Client: The target is a YtkA-like domain-containing protein, with this sequence: MVAYAQERAEGMYMLRSEGELEWTEPSDENCHLEISVSDAGDKRFVPYLHVEATLVAEDGQAIGPFEVPFLWHPGLHHYGRNVEVPGDGRYTLRVRIAPPAFMRHDKANGRRYAETVEVEFEDVRIKTGRE

The starting minibinder is: MIVRILYEYNDPDGPRLAIFEVEVDEDDEDAMEVLEEVIEMVKERLVNNKDEVEDFHDELKDHFKEKGVVAKVTLWQIK

Modelled complex:
């Protein structure tokens, strides 16, 4: 199960070195893109994924593919990043998820996530700005 | 406190699912009261397409703002 959310670009803490966090504001980025990946059967978050996204504007301009890295959140973990897009509008969002390399425990259940997943969302409303 | 509200709506291509995720400070009694109002608004609202669910998301954000309370409202769209 793949879901998206869109927010205005957000600041976040970046780890600079051991024990040193730096709050970083977006520079030229005007959109925060969030991707949630969960198992459709057990509803659990799927960690350690390589998630790529591409945004296609109405005029056909493509932004990406770019990586959407894991993003820690006090409520729910997800994949997320700031991006720069040409402006407000309707976009096609393409999401590509490579099969993860993580080891899988359990003979019966360990056969999951062996294939590339591709999902396309049409008519994605993007409202640009900074929080 | 984070509340996730599963929301089913009808779209010309069939029923759709979304999640309204609302984050408030649970120690803010006014915000908790408005959260209860918003949960009821989500239960009662009927929308007919994706544009209307997006407009409803904006309406929910505006509702918290009009009540003078801090909240984060995220709309997750599922495929």
């Amino acid at each position: 199960m793949v879901a998206y959310a869109q927010e205005r670009a957000e600041g976040m803490y970046m780890l600079r070195s051991e024990g040193e966090l730096e709050w970083t504001e977006p520079s030229d980025e005007n959109c925060h893109l969030e991707i949630s990946v969960s198992d459709a059967g057990d509803k659990r978050f799927v960690p350690y994924l390589h998630v790529e996204a591409t945004l296609v504007a109405e005029d056909g301009q493509a932004i990406g593919p770019f990586e959407v890295p894991f993003l820690w959140h006090p409520g729910l973990h997800h994949y997320g990043r700031n991006v720069e897009v040409p402006g407000d509008g309707r976009y096609t969002l393409r999401v590509r998820i490579a099969p993860p390399a993580f080891m899988r425990h359990d003979k019966a259940n360990g056969r999951r996530y062996a294939e590339t997943v591709e999902v396309e969302f049409e008519d994605v409303r993007i409202k640009t700005g900074r929080e | 406190m984070i509340v996730r509200i599963l929301y089913e709506y009808n779209d010309p291509d069939g029923p759709r699912l979304a999640i309204f995720e609302v984050e408030v400070d649970e120690d803010d009694e006014d915000a908790m009261e408005v959260l209860e109002e918003v949960i009821e608004m989500v239960k009662e609202r009927l929308v007919n397409n994706k544009d209307e669910v997006e407009d409803f998301h904006d309406e929910l954000k505006d509702h918290f703002k009009e009540k003078g309370v801090v909240a984060k409202v995220t709309l997750w769209q599922i495929k």

Consultant: Every structure and every change in binding here is a prediction, not a measurement.

Client: If we swap in Ile2Pro + Glu21Arg + Gln77Met, is the binder predicted to hold on any differently?

Consultant: Not really. On the binder's first strand, Pro2 rests against target Gly75 as isoleucine does. On the second, Arg21 gains a salt bridge to target Glu34. On the third, Met77 keeps the backbone pairing and packing with target Tyr4 but loses a side-chain hydrogen bond, while binder Lys79 stops packing on target Glu120. Gains and losses may cancel, and the starting design remains the incumbent.

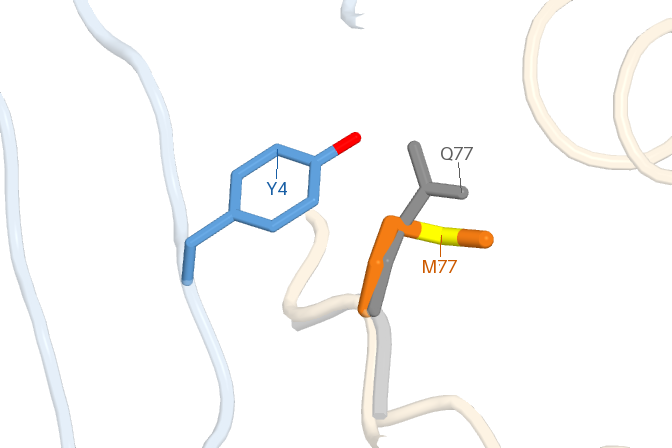
Gln77Met beside target Tyr4, with the old side chain gray, the new one orange and the target's residues blue. In every panel, a dashed line is a polar contact in that particular model; the text follows the consensus of the predictions, so the two can differ.

Client: Does Glu54Pro + Lys72Asn give better predicted affinity than the incumbent has?

Consultant: No, far poorer, with no reliable bound structure. Glu54, in the binder's second helix, forms a salt bridge with target Arg90, packs against target Arg125 and makes a backbone hydrogen bond with it. Lys72, on the third strand, pairs with target Glu10. Both charges vanish, and proline may distort the helix, so either edit could be responsible.

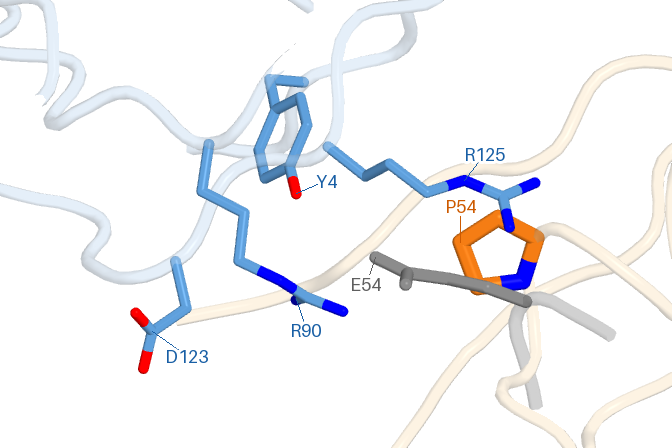
Glu54Pro with target Tyr4, Arg90, Asp123 and Arg125.

Client: What does Glu23Asn do to the modelled strength of the complex?

Consultant: Nothing notable. Glu23, on the binder's second strand, only grazes target His73, and asparagine finds no lasting partner. Binder Lys79 again loses its packing on target Glu120, so neither contact seems essential. The edit is not kept.

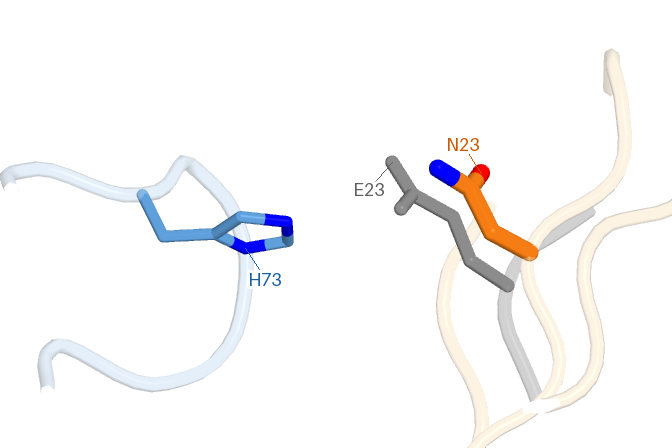
Glu23Asn near target His73.

Client: How does Leu75His alter the predicted interaction?

Consultant: It is greatly diminished, and the binder has no dependable placement. Leu75, on the third strand, hardly reaches target Tyr4 and Ala5, so its contacts don't explain this. It may support the binder's own core, where polar histidine would fit poorly.

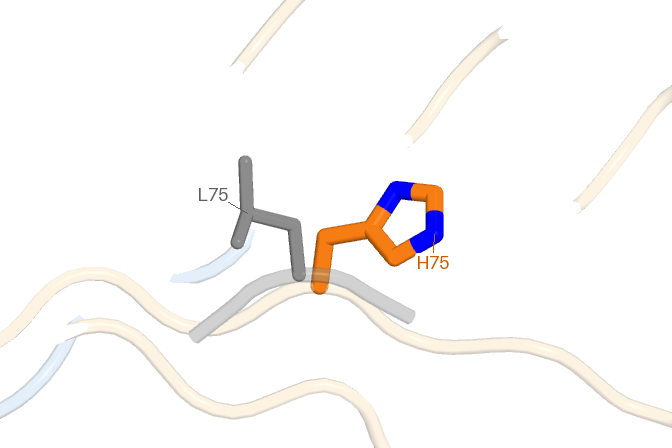
Leu75His, with no target residue close enough to draw.

Client: Is Leu75Ile expected to hurt or help binding?

Consultant: It hurts badly, again leaving the binding mode uncertain. Isoleucine matches leucine in size and greasiness but branches closer to the backbone. That suggests binder position 75 needs a particular shape, beyond being hydrophobic.

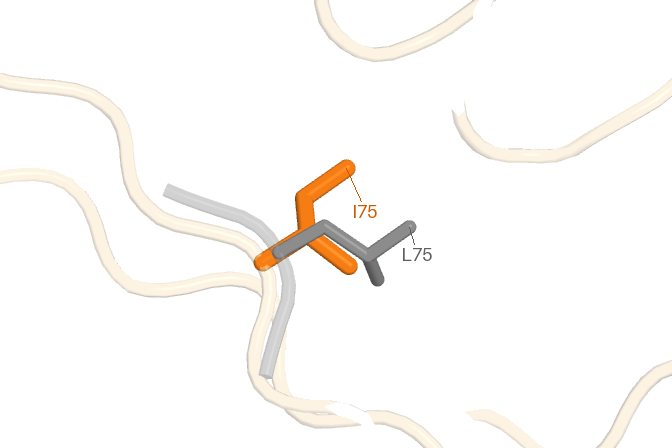
Leu75Ile, with no target residue within drawing range.

Client: Does Glu54Gln + Lys72Thr reduce the predicted affinity?

Consultant: Yes, sharply, and no convincing complex forms. Glutamine preserves glutamate's size and suits a helix, yet it cannot form a salt bridge with target Arg90, nor can threonine with target Glu10. Lost charge is a plausible cause, though the two sites remain entangled.

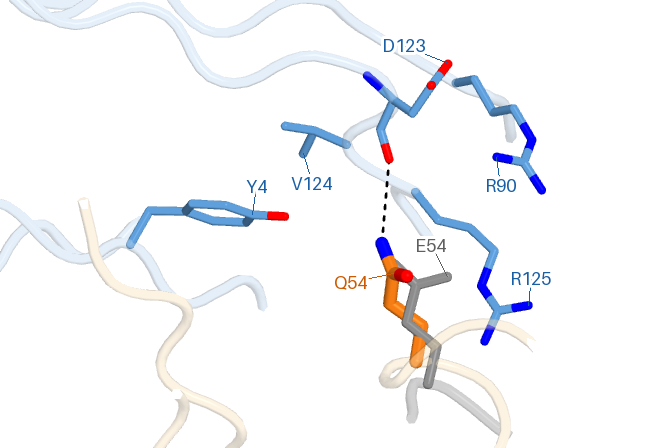
Glu54Gln with target Tyr4, Arg90, Asp123, Val124 and Arg125.

Client: With Leu75Tyr swapped in, does the modelled grip change?

Consultant: Yes, it is much weaker, with no trustworthy arrangement on the target. A large aromatic fares no better than histidine or isoleucine. I infer that leucine's fit within the binder positions the third strand, whose neighboring Trp76 packs broadly across the target.

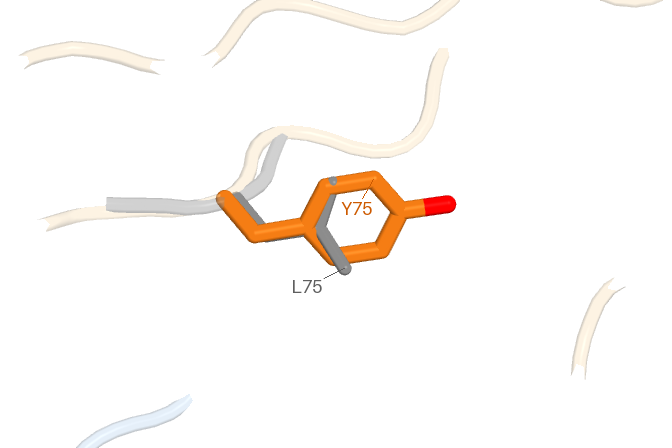
Leu75Tyr, with no target residue near enough to appear.

Client: Does Glu23Asp + Glu54Trp + Asp55Ala beat the incumbent's predicted affinity?

Consultant: No, it falls far short, and the docking is unresolved. Binder Glu23 and Asp55 only brush target His73 and Arg125, respectively. The likelier trouble is bulky tryptophan replacing the acid that pairs with target Arg90, but this mutant doesn't isolate it.

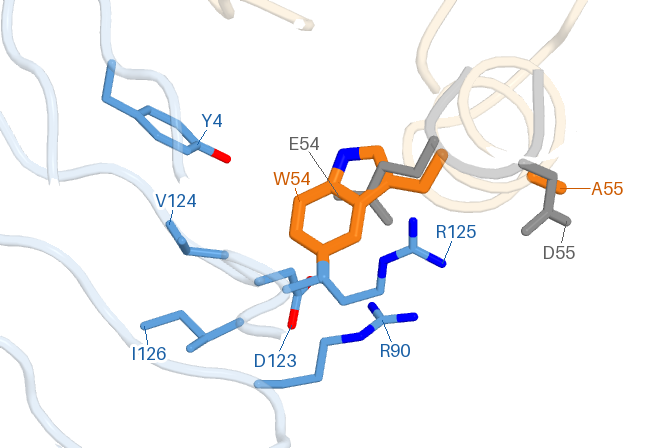
Glu54Trp + Asp55Ala with target Tyr4, Arg90, Asp123, Val124, Arg125 and Ile126.

Client: What does Arg4Leu + Glu23Arg + Glu54Ser do to the complex's computed strength?

Consultant: It weakens it. On the first strand, Leu4 scarcely meets target Leu76, which Arg4 packs against. Arg23 gains packing and a hydrogen bond with target His73. Ser54 retains only the backbone hydrogen bond with target Arg125. Target Arg90 loses binder Glu54 and Asp51 as partners and takes up Glu52, while binder Lys50 moves away from target Arg90 and Asp123. The new contacts apparently don't repay that reshuffling.

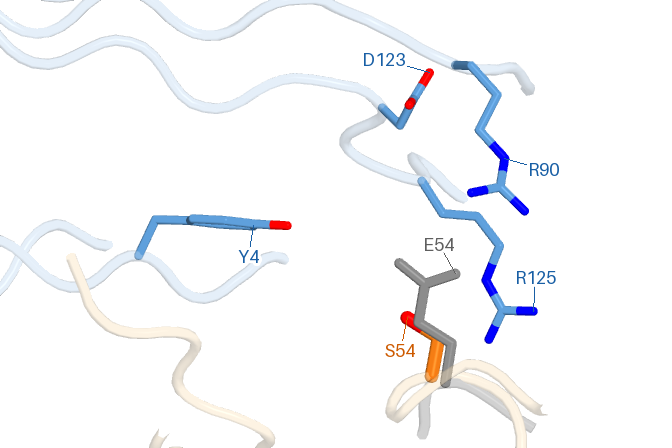
Glu54Ser with target Tyr4, Arg90, Asp123 and Arg125.

Client: Tell me how Glu23Met + Glu54Lys + Leu75Pro alters the modelled interaction.

Consultant: It is severely diminished, with no credible bound arrangement. Lys54 would bring positive charge to target Arg90 and Arg125. Pro75 removes the sensitive leucine and a backbone hydrogen-bond donor from the strand. Either seems more damaging than Met23 at the interface's fringe.

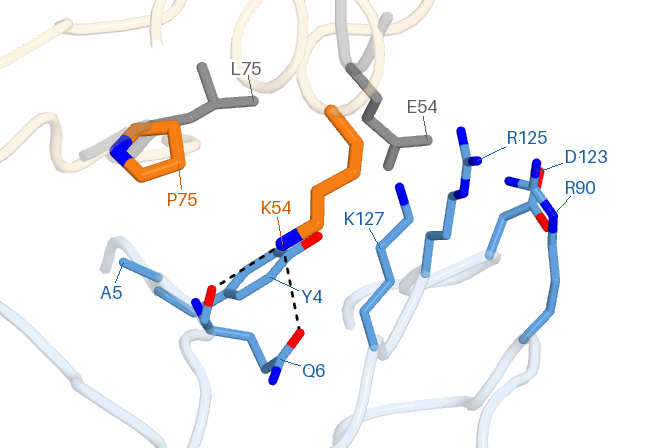
Glu54Lys + Leu75Pro with target Tyr4, Ala5, Gln6, Arg90, Asp123, Arg125 and Lys127.

Client: Say whether Glu54Ile + Gln77Asn hurts or helps predicted binding.

Consultant: It hurts greatly, and the binder finds no clear seat. Isoleucine offers target Arg90 no countercharge. Asparagine is shorter than glutamine and less suited to strands, so it may also disturb the pairing with target Tyr4.

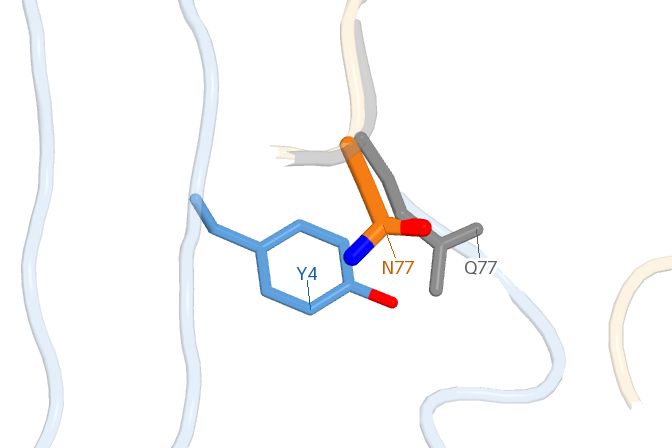
Gln77Asn beside target Tyr4.

Client: Is Ile2Thr + Glu54Gln + Thr74Asn expected to reduce affinity?

Consultant: Yes, by a lot, leaving the complex ill-defined. The edits put at risk Ile2's packing on target Gly75, Glu54's salt bridge, and the hydrogen bond from third-strand Thr74 to target Glu7. Gln54 now fares poorly with Lys72 intact, which adds suspicion without proving it the cause.

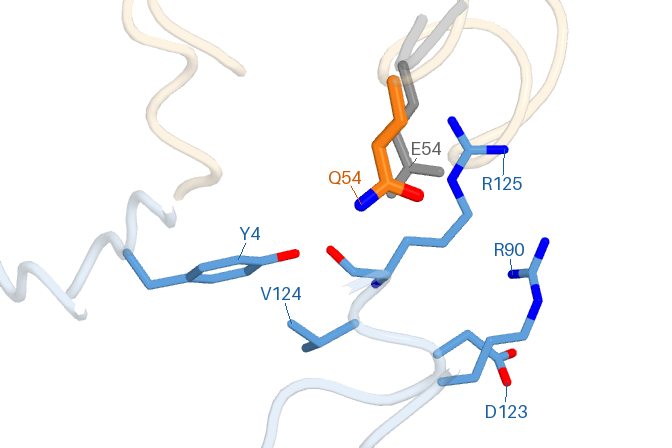
Glu54Gln among target Tyr4, Arg90, Asp123, Val124 and Arg125.

Client: If we swap in Glu54Asp + Gln77His, does the predicted hold differ?

Consultant: Yes, it holds on better. Aspartate keeps the negative charge and the same contacts with target Arg90 and Arg125. His77 retains the backbone pairing and packing with target Tyr4. It gives up glutamine's side-chain hydrogen bond, but binder Lys50 now makes one to that tyrosine. The shorter acid and the ring may fit this patch more snugly, though neither earns separate credit. This becomes the incumbent.

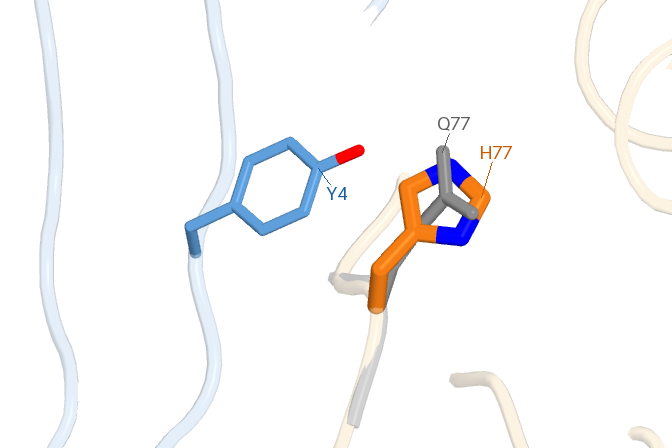
Gln77His beside target Tyr4.

Client: Does Arg4Gly give better predicted affinity than this incumbent?

Consultant: Yes, better. Arg4 here hydrogen-bonds to the backbone of target Gly75, and glycine makes no stable contact. However, binder Ile2 now also packs on target Pro74, and binder Glu21 gains a hydrogen bond to the backbone of target Leu76. Removing the long, charged side chain seems to let this target loop settle against the binder. Gly4 joins the incumbent.

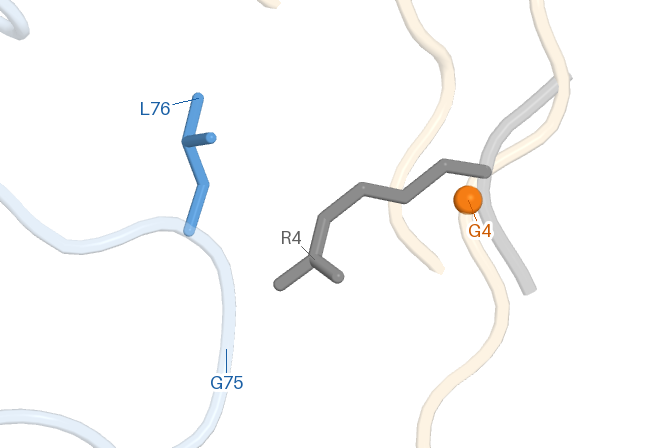
Arg4Gly near target Gly75 and Leu76.

Client: What does Ile2Val do to the predicted strength of the complex?

Consultant: It weakens it greatly. Valine, one carbon smaller, still touches target Gly75 but no longer reaches Pro74. That reach seems important in this incumbent, although the earlier mutant with Pro2 gets by on Gly75 alone, as its parent does. Ile2 stays.

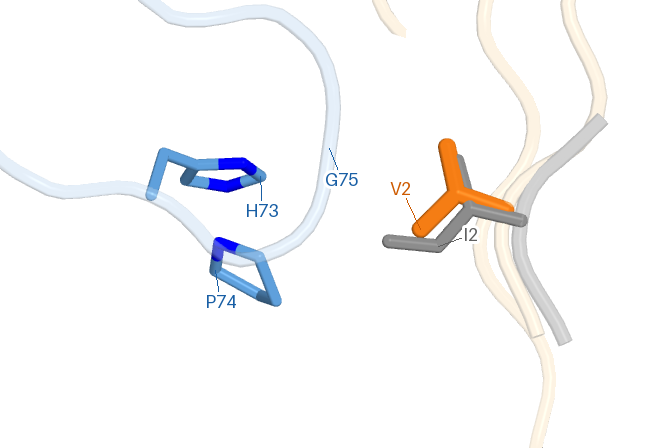
Ile2Val with target His73, Pro74 and Gly75.

Client: How does Gly4Leu + Leu6Glu + Ile78Val alter the computed interaction?

Consultant: It is enhanced. Leu4 packs against target Leu76, adding hydrophobic contact where glycine offers none. Farther along the first strand, Glu6 replaces a leucine with no regular target partner and forms a salt bridge with target Lys43. On the third strand, Val78 keeps the packing on target Ala3 and adds Met1. Any of these could contribute, and all pass into the new incumbent.

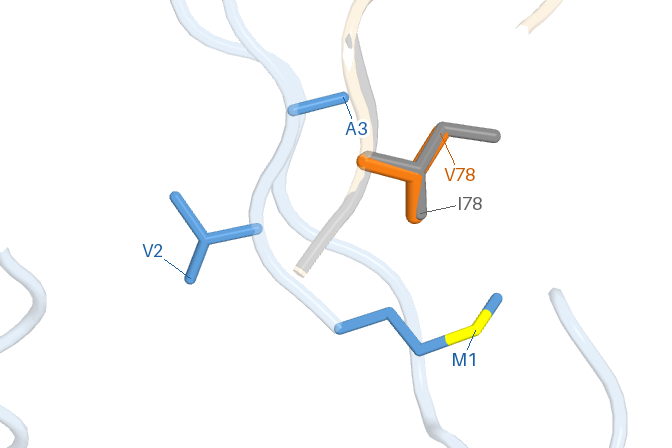
Ile78Val with target Met1, Val2 and Ala3.

Client: Does Lys72Tyr hurt or help predicted binding?

Consultant: It hurts heavily, and the bound structure becomes unreliable. In this incumbent, Lys72 forms salt bridges with target Glu7 and Glu10, which neutral tyrosine cannot replace. As a lone edit, it suggests that this acidic patch needs positive charge, consistent with the mutants carrying Asn72 or Thr72. Lysine stays.

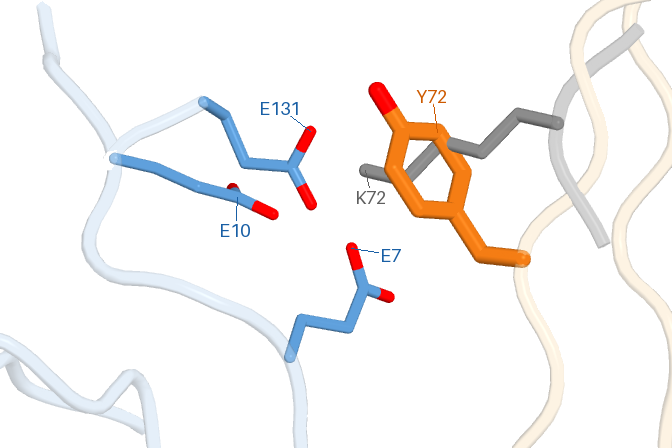
Lys72Tyr laid onto the earlier design's pose, with target Glu7, Glu10 and Glu131.

Client: Which design comes out best overall?

Consultant: The one carrying Arg4Leu + Leu6Glu + Glu54Asp + Gln77His + Ile78Val. It is predicted to bind far better than the start, with a confidently modelled interface. Its sequence is: MIVLIEYEYNDPDGPRLAIFEVEVDEDDEDAMEVLEEVIEMVKERLVNNKDEVDDFHDELKDHFKEKGVVAKVTLWHVK

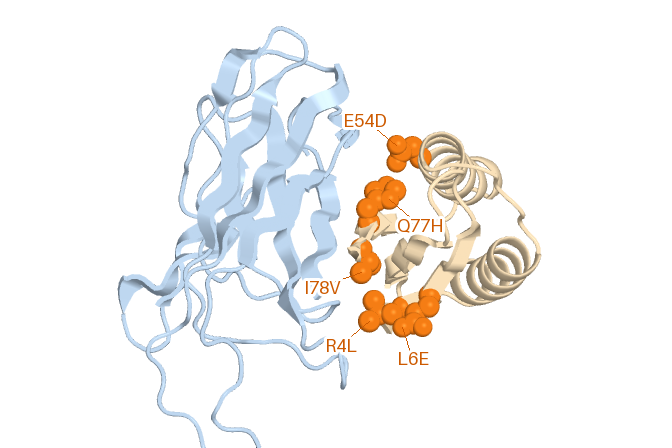
The whole final complex, target pale blue and binder pale orange, with side chains that differ from the start as orange spheres.

Client: What does this target want from a binder?

Consultant: The predictions favor a strand that pairs with the target's first strand, through the backbones of binder His77 and Lys79 to target Tyr4 and Val2. Alongside, Val78 packs on target Met1 and Ala3, and the large aromatic Trp76 covers target Ala3 to Ala5, Glu34 to Ser36, Leu76 and His78. Trp76 is never varied, so its importance is inferred from contacts.

They also favor complementary charges: binder Asp51, Asp54 and Asp58 facing target Arg90, Arg125 and Lys127, binder Lys72 facing target Glu7 and Glu10, and binder Glu6 facing target Lys43. The target loop from Pro74 to Leu76 suits hydrophobic partners, here Ile2 and Leu4, although Leu4 packs well only in the later design.

In the binder, the predictions argue against arginine at 4, shortening Ile2 to valine, removing the charge at 72, and replacing Leu75 despite its scant target contact. Every mutant lacking an acid at 54 also fares worse, always alongside other edits, so they favor keeping a negative charge there.